# Editing a minibinder against a methyltransferase domain

The target is a methyltransferase type 11 domain-containing protein: MSALVPSLMDQEFIRMIRGNINAFLRQAAVTYGSGAARLLDIAPQVHEGARAFFPAEVAVETLDIDPHSGCTYIGDICDQNTSIPDDSFDLVVCTEVLEHTLHPFNAVAEMRRMLKPGGMLLLSVPFNFRIHGPLPDCWRFTEHGLRALLSEFEVVELNALETEDRPLMPIQYTVVARKI

The starting binder has 74 residues and three helices: MELTPAQQRFQARLRAALERYAEENGVEITDTEANAAFMQALGQDIDDFSDEELDELVERVMRSFKQYVEYFRR

Predicted starting complex, target first:
């Protein structure tokens, strides 16, 4: 294996994506955090995940497919995780996960099942961004794909992180969606 | 433009781990797959990681990589 250095554009885009996720979760915590009792963070990739952004009063639980992750629940978000009852969480965080799933419609249905009525899904996915791990990296969802996935939700907010030189080629989408 | 010192140390650790895995299991790893594994770690800022934290990150990345190989390579 030769050393393959990410391009300048890839390095800039990953920094922008990280910053946008931080801004997204910080704002979501301000807007939705004070009224929430339970949050499920799906496959957290960063040090503390969603815990870092939400008030201490919010119980932050985690789910990951990796049995060595130390998460609250071990499971595939694409399956029915029967240890988690229907209508359990006020908030579900799913940042940079759906592109790595084999069955994204099943994953969205499972997150909807686990949310309380009126609960909020806080979601992000890349679009104009290179293939990256954890492999496999299966999907790039446009705004239209996200709305199709979220047809059983009310989409409260959908934002595109664009670069100035590439309209209609956002590097990331963030979405706030309410379970109806 | 250039990798930070911590990113360079991580890349060297990851390359060694991937090469060891490939040799021990008779698996070829493409440059694209190796780069995707490296990009996984760049999803967080590692500049202040200790060597122990870098090793833990390599282990996490290698666990997901091994699962990917098993699923697609059998």
């Amino acid at each position: 294996m030769s050393a393959l250095v990410p391009s300048l554009m890839d390095q800039e885009f990953i920094r922008m994506i990280r910053g946008n996720i931080n801004a997204f979760l910080r704002q979501a915590a301000v807007t939705y955090g004070s009224g929430a009792a339970r949050l499920l963070d799906i496959a957290p990739q960063v040090h503390e995940g969603a815990r870092a952004f939400f008030p201490a009063e919010v119980a932050v639980e985690t789910l990951d497919i990796d049995p060595h992750s130390g998460c609250t629940y071990i499971g595939d978000i694409c399956d029915q995780n029967t240890s988690i009852p229907d209508d359990s969480f006020d908030l579900v965080v799913c940042t940079e996960v759906l592109e790595h799933t084999l069955h994204p419609f099943n994953a969205v249905a499972e997150m909807r099942r686990m949310l309380k009525p009126g609960g909020m899904l806080l979601l992000s996915v890349p679009f104009n961004f290179r293939i990256h791990g954890p492999l496999p990296d299966c999907w790039r969802f446009t705004e239209h794909g996200l709305r199709a996935l979220l047809s059983e939700f009310e989409v409260v907010e959908l934002n595109a992180l664009e670069t100035e030189d590439r309209p209609l080629m956002p590097i990331q989408y963030t979405v706030v969606a309410r379970k109806i | 433009m250039e990798l930070t010192p911590a990113q360079q140390r991580f890349q060297a650790r990851l390359r060694a781990a991937l090469e060891r895995y490939a040799e021990e299991n008779g698996v070829e790893i493409t440059d694209t797959e190796a780069n995707a594994a490296f990009m996984q770690a760049l999803g967080q800022d590692i500049d202040d990681f200790s060597d122990e934290e870098l090793d833990e990150l390599v282990e996490r990345v290698m666990r997901s990589f091994k699962q990917y190989v098993e699923y697609f390579r059998r």

The site includes the target's N-terminal tail from Met1 to Pro6, the helix carrying Ile14 and Arg18, a loop from Phe129 to Pro136, and loops around Gln45 and Asp66. Every structure and binding outcome here is computed, not measured.

## Trial 1: leucine 3 to phenylalanine, asparagine 35 to leucine, arginine 63 to isoleucine

Next to the running best, for now the starting design, this variant is predicted to bind far worse. Binder Asn35 starts out hydrogen-bonded to target Arg130, and binder Arg63 forms a salt bridge with target Asp66. Hydrophobic replacements can do neither, but the variant cannot be placed reliably, so the cause stays uncertain.

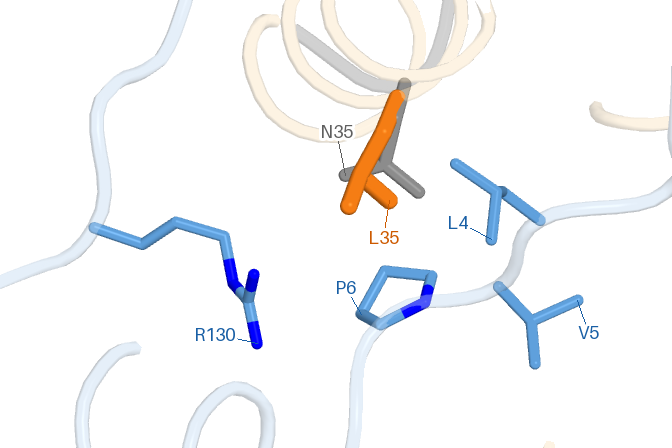
Asparagine 35 to leucine near target Leu4, Pro6 and Arg130, with the old side chain gray, the new one orange and target residues blue. Each close-up shows one of several predicted models, with close polar atoms joined by dashes; the description keeps to bonds found in a majority of the models.

## Trial 2: methionine 39 to tyrosine, glutamine 40 to tyrosine, phenylalanine 49 to tyrosine

Judged against the running best, these edits diminish predicted binding. In the binder's second helix, Met39 nestles among target Pro6, Phe129, Arg130 and His132. Tyrosine gains a hydrogen bond to target Asp10 but leaves Pro6 and Phe129, perhaps being too rigid to fit. Binder Tyr40 keeps glutamine's contacts, while binder Tyr49 loses target His47.

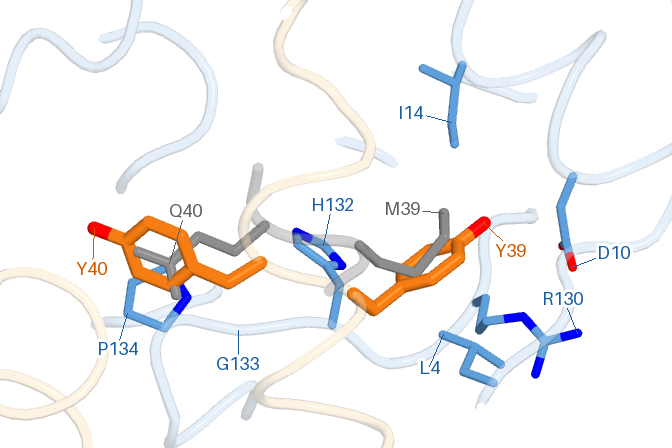
Methionine 39 and glutamine 40 to tyrosine, with target Asp10, Arg130, His132 and Pro134.

## Trial 3: glutamate 33 to tyrosine, alanine 36 to threonine, leucine 42 to methionine

Per the model, these edits probably impair recognition severely. Binder Ala36 sits against target His132 and Leu135, with a backbone hydrogen bond to Gly133. Threonine keeps all this and adds target Ile131, and binder Tyr33 still meets Leu135. Binder Met42, however, loses leucine's backbone hydrogen bond to target Arg18. These modest shifts hardly explain so large a drop.

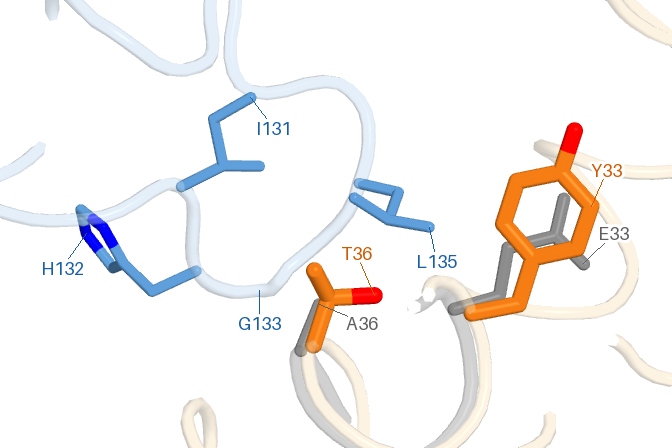
Alanine 36 to threonine and glutamate 33 to tyrosine, beside target Ile131, His132, Gly133 and Leu135.

## Trial 4: alanine 36 to arginine, glutamate 53 to aspartate, glutamine 67 to glutamate

Predicted affinity for the target worsens sharply, and no dependable complex emerges. Binder positions 53 and 67, in the third helix, only graze the target beforehand. Arginine 36 is therefore the likeliest culprit, since it puts a long, charged side chain where the binder's backbone meets target Gly133.

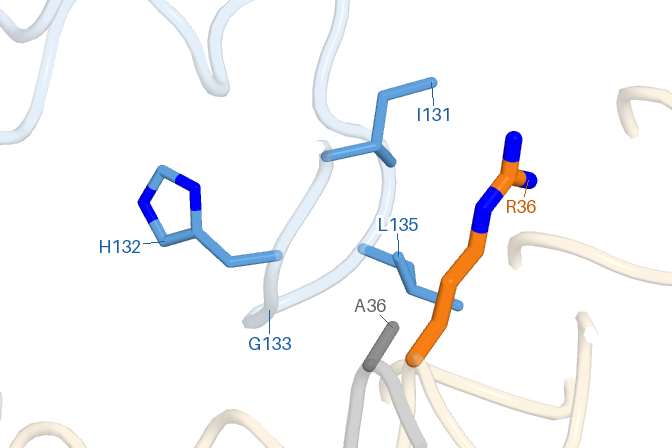
Alanine 36 to arginine, with target Ile131, His132, Gly133 and Leu135.

## Trial 5: glutamate 19 to aspartate, methionine 39 to glycine, arginine 60 to tyrosine

With these edits installed, the design is expected to prove an inferior binder. Glycine gives up nearly all of binder Met39's packing and may also loosen the helix. The shorter binder Asp19 no longer reaches target Met1, and binder Tyr60 trades a hydrogen bond to target Gln45's backbone for contact with Val46.

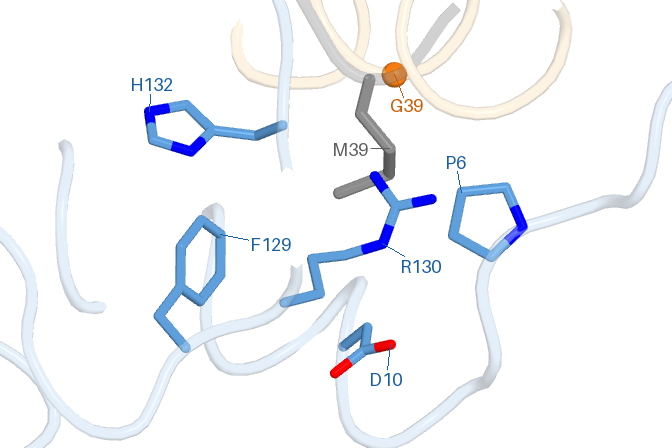
Methionine 39 to glycine, among target Pro6, Phe129, Arg130 and His132.

## Trial 6: phenylalanine 38 to valine, phenylalanine 49 to tyrosine, tyrosine 68 to proline

Next to the running best, this variant binds worse in the model. Binder Val38 meets target Leu4 in place of Pro6, and binder Tyr49 again loses target His47. Binder Pro68 abandons the ring's contacts with target Leu135 and Pro136, and proline could also disrupt the third helix.

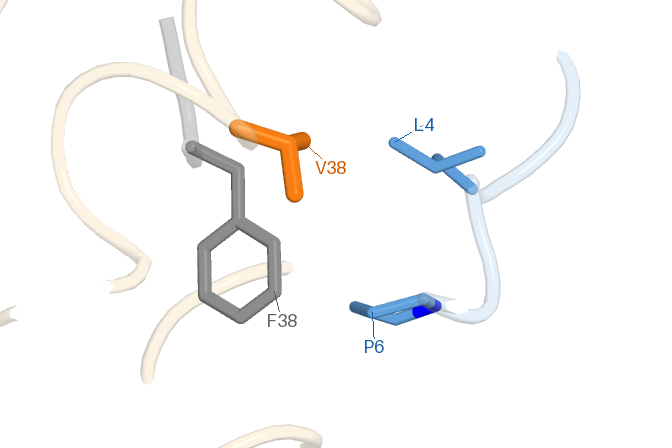
Phenylalanine 38 to valine, beside target Leu4 and Pro6.

## Trial 7: glutamine 44 to arginine, arginine 60 to glutamine, tyrosine 68 to phenylalanine

These edits confer diminished predicted binding. Binder Phe68 still covers target Leu135 and Pro136, so those contacts need no hydroxyl. Binder Gln60 loses the hydrogen bond to target Gln45, while binder Arg44 brings a positive charge near target Arg18. Either could contribute to the decline.

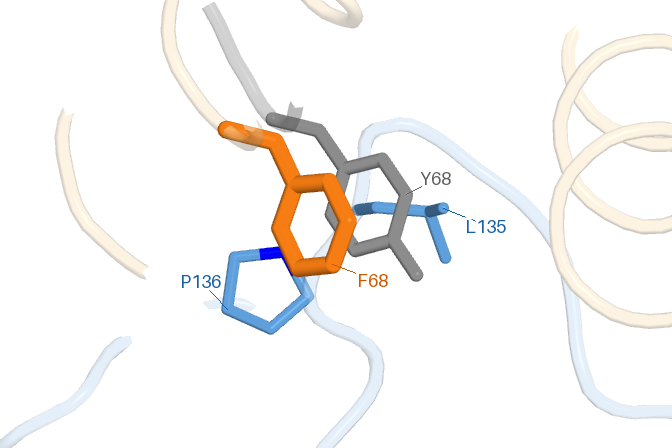
Tyrosine 68 to phenylalanine, against target Leu135 and Pro136.

## Trial 8: leucine 18 to tryptophan, phenylalanine 38 to leucine, tyrosine 71 to valine

Per the model, this combination probably impairs recognition. Binder Trp18 still meets target Met1, binder Leu38 keeps target Pro6 and adds Leu4, and binder position 71 stays clear of the target. Binder Glu19 loses Met1 and Asn35 loses target Arg130, but the contacts offer no clear explanation.

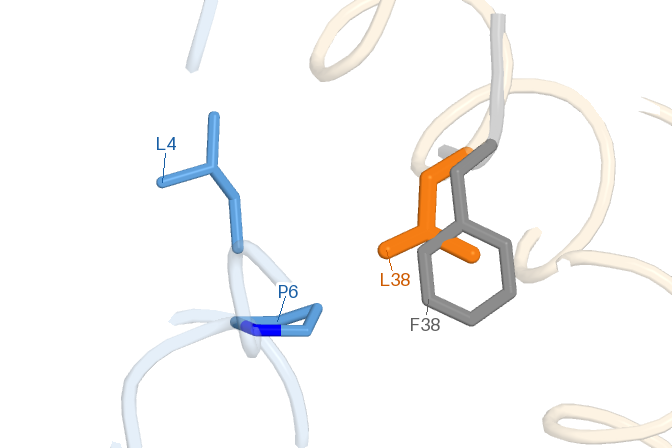
Phenylalanine 38 to leucine, with target Leu4 and Pro6.

## Trial 9: isoleucine 29 to valine, glutamate 33 to aspartate, tyrosine 71 to asparagine

Predicted affinity is roughly maintained, and the running best stays. In the binder's first connecting loop, Val29 preserves the hydrophobic contact with target Met1. Binder Asp33 only brushes target Leu135, suggesting that glutamate's contact there matters little. Binder Asn71, like tyrosine, has no lasting target partner.

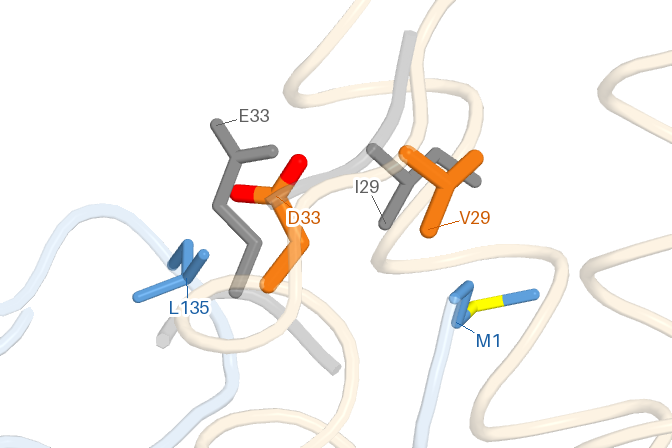
Isoleucine 29 to valine and glutamate 33 to aspartate, with target Met1 and Leu135.

## Trial 10: glutamate 2 to lysine, glutamate 19 to tyrosine, tyrosine 71 to isoleucine

With these edits installed, the binder is predicted to be inferior. Binder Tyr19 keeps target Met1 and adds a hydrogen bond to its backbone, while binder positions 2 and 71 still contribute little contact. Binder Asn35 loses its bond to target Arg130, though that need not be the cause.

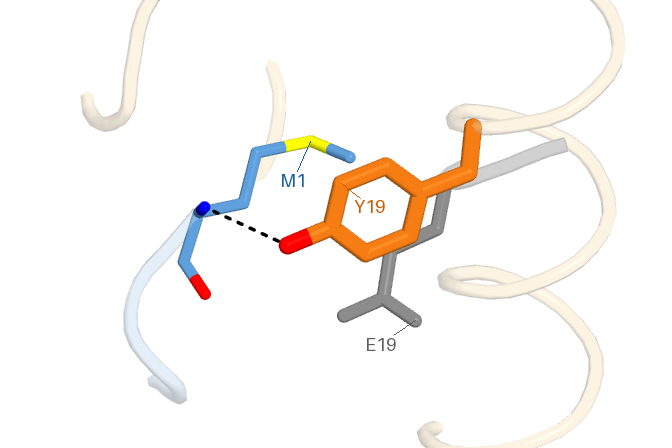
Glutamate 19 to tyrosine, next to target Met1.

## Trial 11: glutamine 7 to glutamate, arginine 15 to glutamine, alanine 34 to glycine

Next to the running best, this variant is predicted to bind better, and all three edits carry forward. The binder's first helix now engages much more of the target. Binder Glu7, where glutamine had no partner, forms a salt bridge with target Arg15.

Binder Arg15 only skimmed target Met1, but glutamine lies against Ala3 and Leu4 and hydrogen-bonds to the backbone of Ser2 and Leu4. An amide suits exposed backbone because it both donates and accepts hydrogen bonds. Binder Gly34 largely releases Met1, and the bond from binder Asn35 to target Arg130 goes too, so that bond appears dispensable.

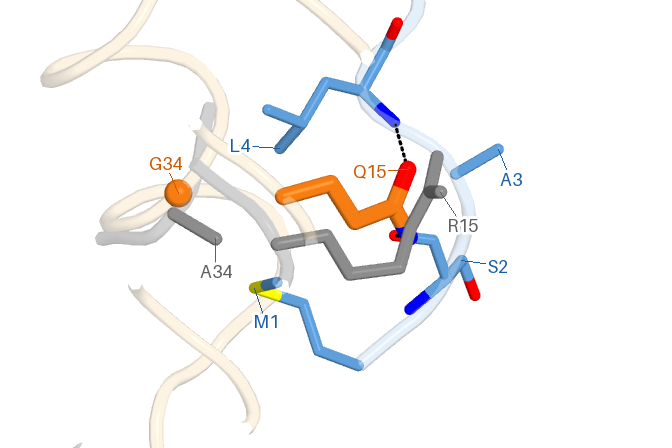
Arginine 15 to glutamine and alanine 34 to glycine, along target Met1 to Leu4.

## Trial 12: glutamine 15 to arginine, glycine 34 to valine, glycine 43 to glutamine

Judged against the new running best, these edits confer no clear change in predicted binding and are not kept. Binder Arg15 now bonds to the backbone of target Met1 and Ser2, so glutamine is apparently not the only option. Binder Val34 restores contact with Met1, and binder Gln43 bonds to target Gly133's backbone, perhaps offsetting lost contacts with target Leu4.

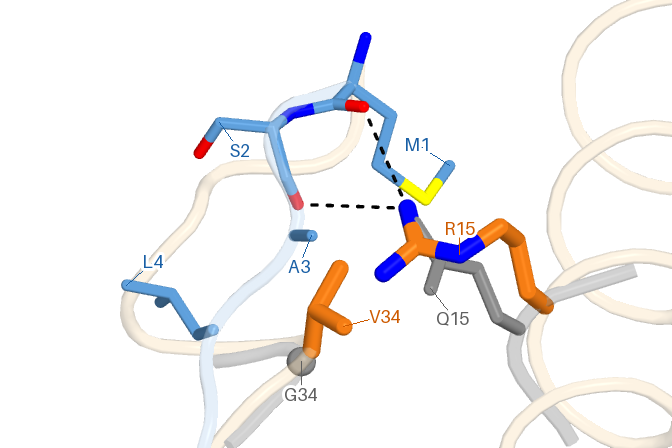
Glutamine 15 to arginine and glycine 34 to valine, along target Met1 to Leu4.

## Trial 13: isoleucine 29 to leucine, aspartate 31 to valine, glutamine 40 to isoleucine

Per the model, these edits probably impair recognition. Binder Leu29 and Ile40 keep their predecessors' contacts. The clearest loss is at the start of the binder's second helix, where Asp31 hydrogen-bonds to both the side chain and backbone of target Ser2. Valine's nonpolar side chain cannot substitute.

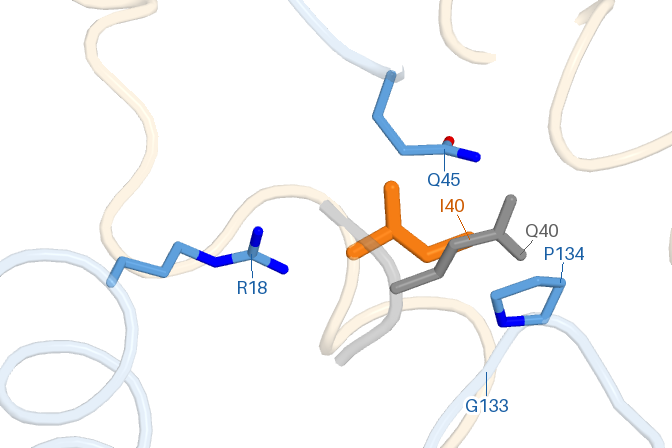
Glutamine 40 to isoleucine, near target Arg18, Gly133 and Pro134.

## Trial 14: alanine 36 to isoleucine, glutamine 44 to tryptophan, tyrosine 68 to tryptophan

Predicted affinity worsens greatly. Binder Ile36 loses the backbone hydrogen bond to target Gly133, and binder Trp68 shifts from target Pro136 toward Ile131, His132 and Gly133. Together, the bulkier residues may pry the second helix off this loop. Binder Trp44 lies along target Gln45 to His47 but forfeits glutamine's hydrogen bonds.

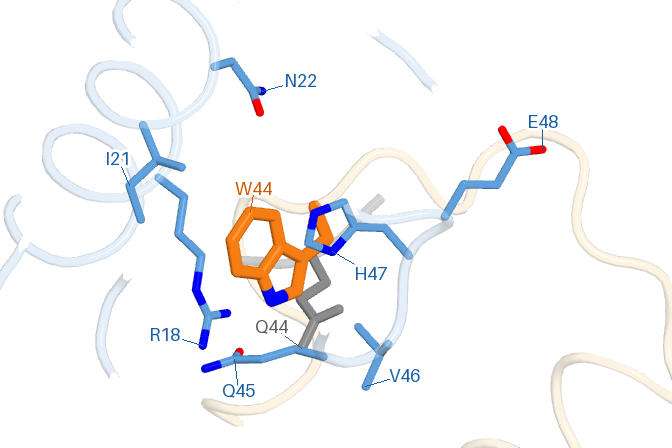
Glutamine 44 to tryptophan, beside target Arg18, Gln45, Val46 and His47.

## Trial 15: leucine 18 to methionine, alanine 36 to aspartate, glutamine 40 to isoleucine

With these edits installed, the design is expected to be a poorer binder. Binder Asp36 gains a salt bridge with target Arg130, while binder Met18 and Ile40 retain the old contacts. Burying a charge in that snug spot may cost more than the bridge repays. The binder's N-terminus also loses contacts with target Gln11 and Arg15.

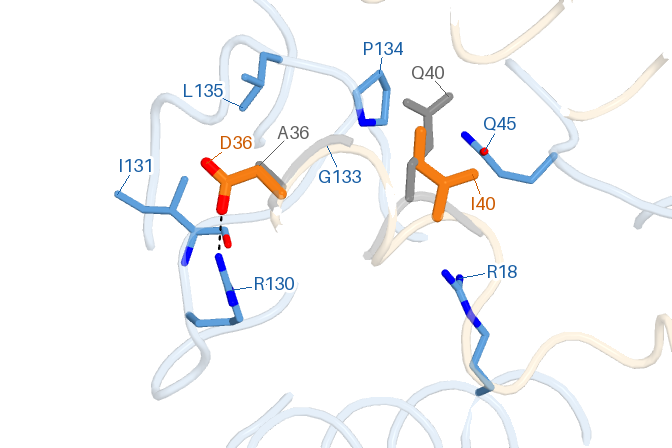
Alanine 36 to aspartate and glutamine 40 to isoleucine, with target Arg130, Gly133, Pro134 and Leu135.

## Trial 16: glutamate 2 to glycine, glycine 43 to methionine, glutamine 44 to threonine

Next to the running best, this variant binds better in the model, and all three edits carry forward. At the end of the binder's second helix, Gly43 hardly reached the target. Methionine extends to target Ile14 and Glu96, plausibly filling empty space with a flexible, nonpolar chain. Binder Gly2 keeps the backbone bond to target Arg15, which needs no side chain. Binder Thr44 gives up glutamine's hydrogen bonds, so those appear expendable.

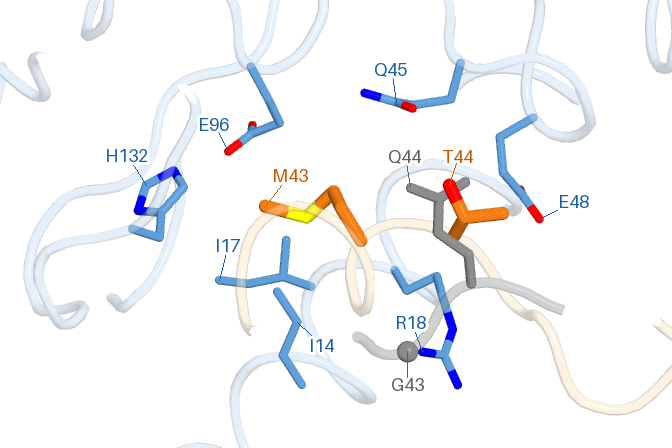
Glutamine 44 to threonine and glycine 43 to methionine, with target Ile14, Arg18, Gln45 and Glu96.

## Trial 17: glutamate 33 to arginine, glutamate 53 to glutamine, tyrosine 68 to glutamate

Judged against the updated running best, these edits diminish predicted binding. Binder Glu68 keeps target Leu135 but loses Pro136, and a charged group probably suits this hydrophobic patch less than a ring does. Nearby, binder Phe72 loses target Leu102. Binder Arg33 and Gln53 make little or no contact.

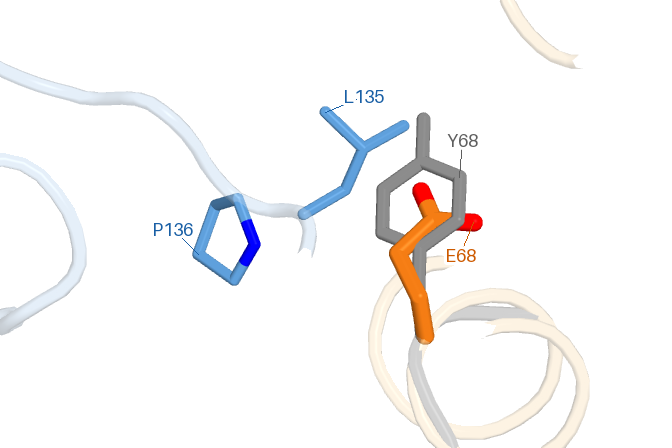
Tyrosine 68 to glutamate, beside target Leu135 and Pro136.

## Trial 18: alanine 36 to isoleucine, alanine 37 to phenylalanine, phenylalanine 38 to alanine

Per the model, these edits probably impair recognition. This time binder Ile36 keeps the bond to target Gly133, so extra bulk does not always break it, and binder Phe37 gains target Leu135. However, binder Ala38 loses target Pro6, and binder Gln15 loses its bonds to target Ser2 and Leu4. An altered grip on the tail may outweigh the gains.

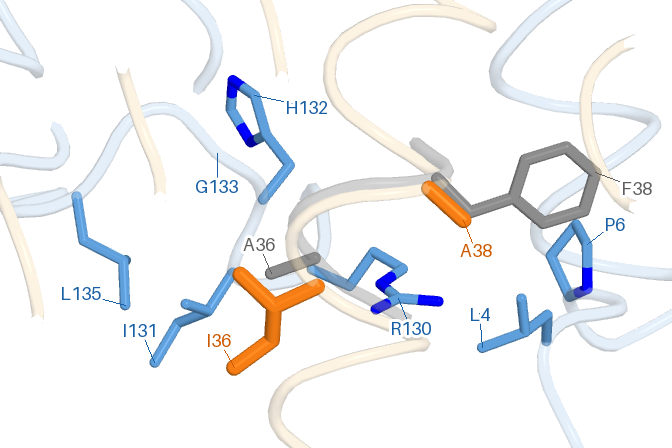
Alanine 36 to isoleucine and phenylalanine 38 to alanine, with target Leu4, Pro6, His132 and Leu135.

## The final design

The best design combines the edits of trials 11 and 16. It is predicted to bind far better than the start, with a confidently modelled interface.

Its sequence is: MGLTPAEQRFQARLQAALERYAEENGVEITDTEGNAAFMQALMTDIDDFSDEELDELVERVMRSFKQYVEYFRR

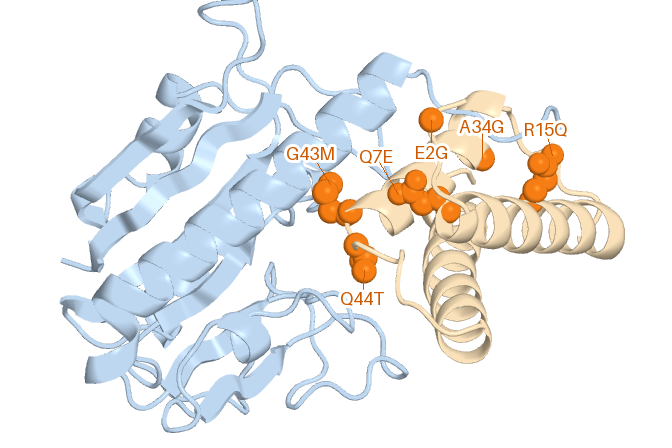
The final complex, with the target pale blue, the binder pale orange and side chains that differ from the start as orange spheres.

## What this target wants

Because edits always came in groups, individual preferences are inferences. Along the target's tail, the predictions favor polar partners for its backbone and Ser2, such as binder Gln15 and Asp31, with hydrophobic support from binder Leu14, Leu18, Ile29 and Phe38. They also favor an acid at binder position 7, facing target Arg15.

At the center, they favor a small Ala36 beside target Gly133, Gln40 against Pro134, and flexible, nonpolar Met39 and Met43 reaching target Ile14. In the binder's third helix, they favor aromatic Tyr68 and Phe72 over target Pro136, and Arg63 opposite target Asp66.

The predictions discourage bulk or charge at binder position 36, tyrosine or glycine at 39, a nonpolar residue at 31, and giving up the rings at 38 and 68. An added hydrogen bond or salt bridge does not guarantee better predicted binding, since several variants gain one and still fall behind.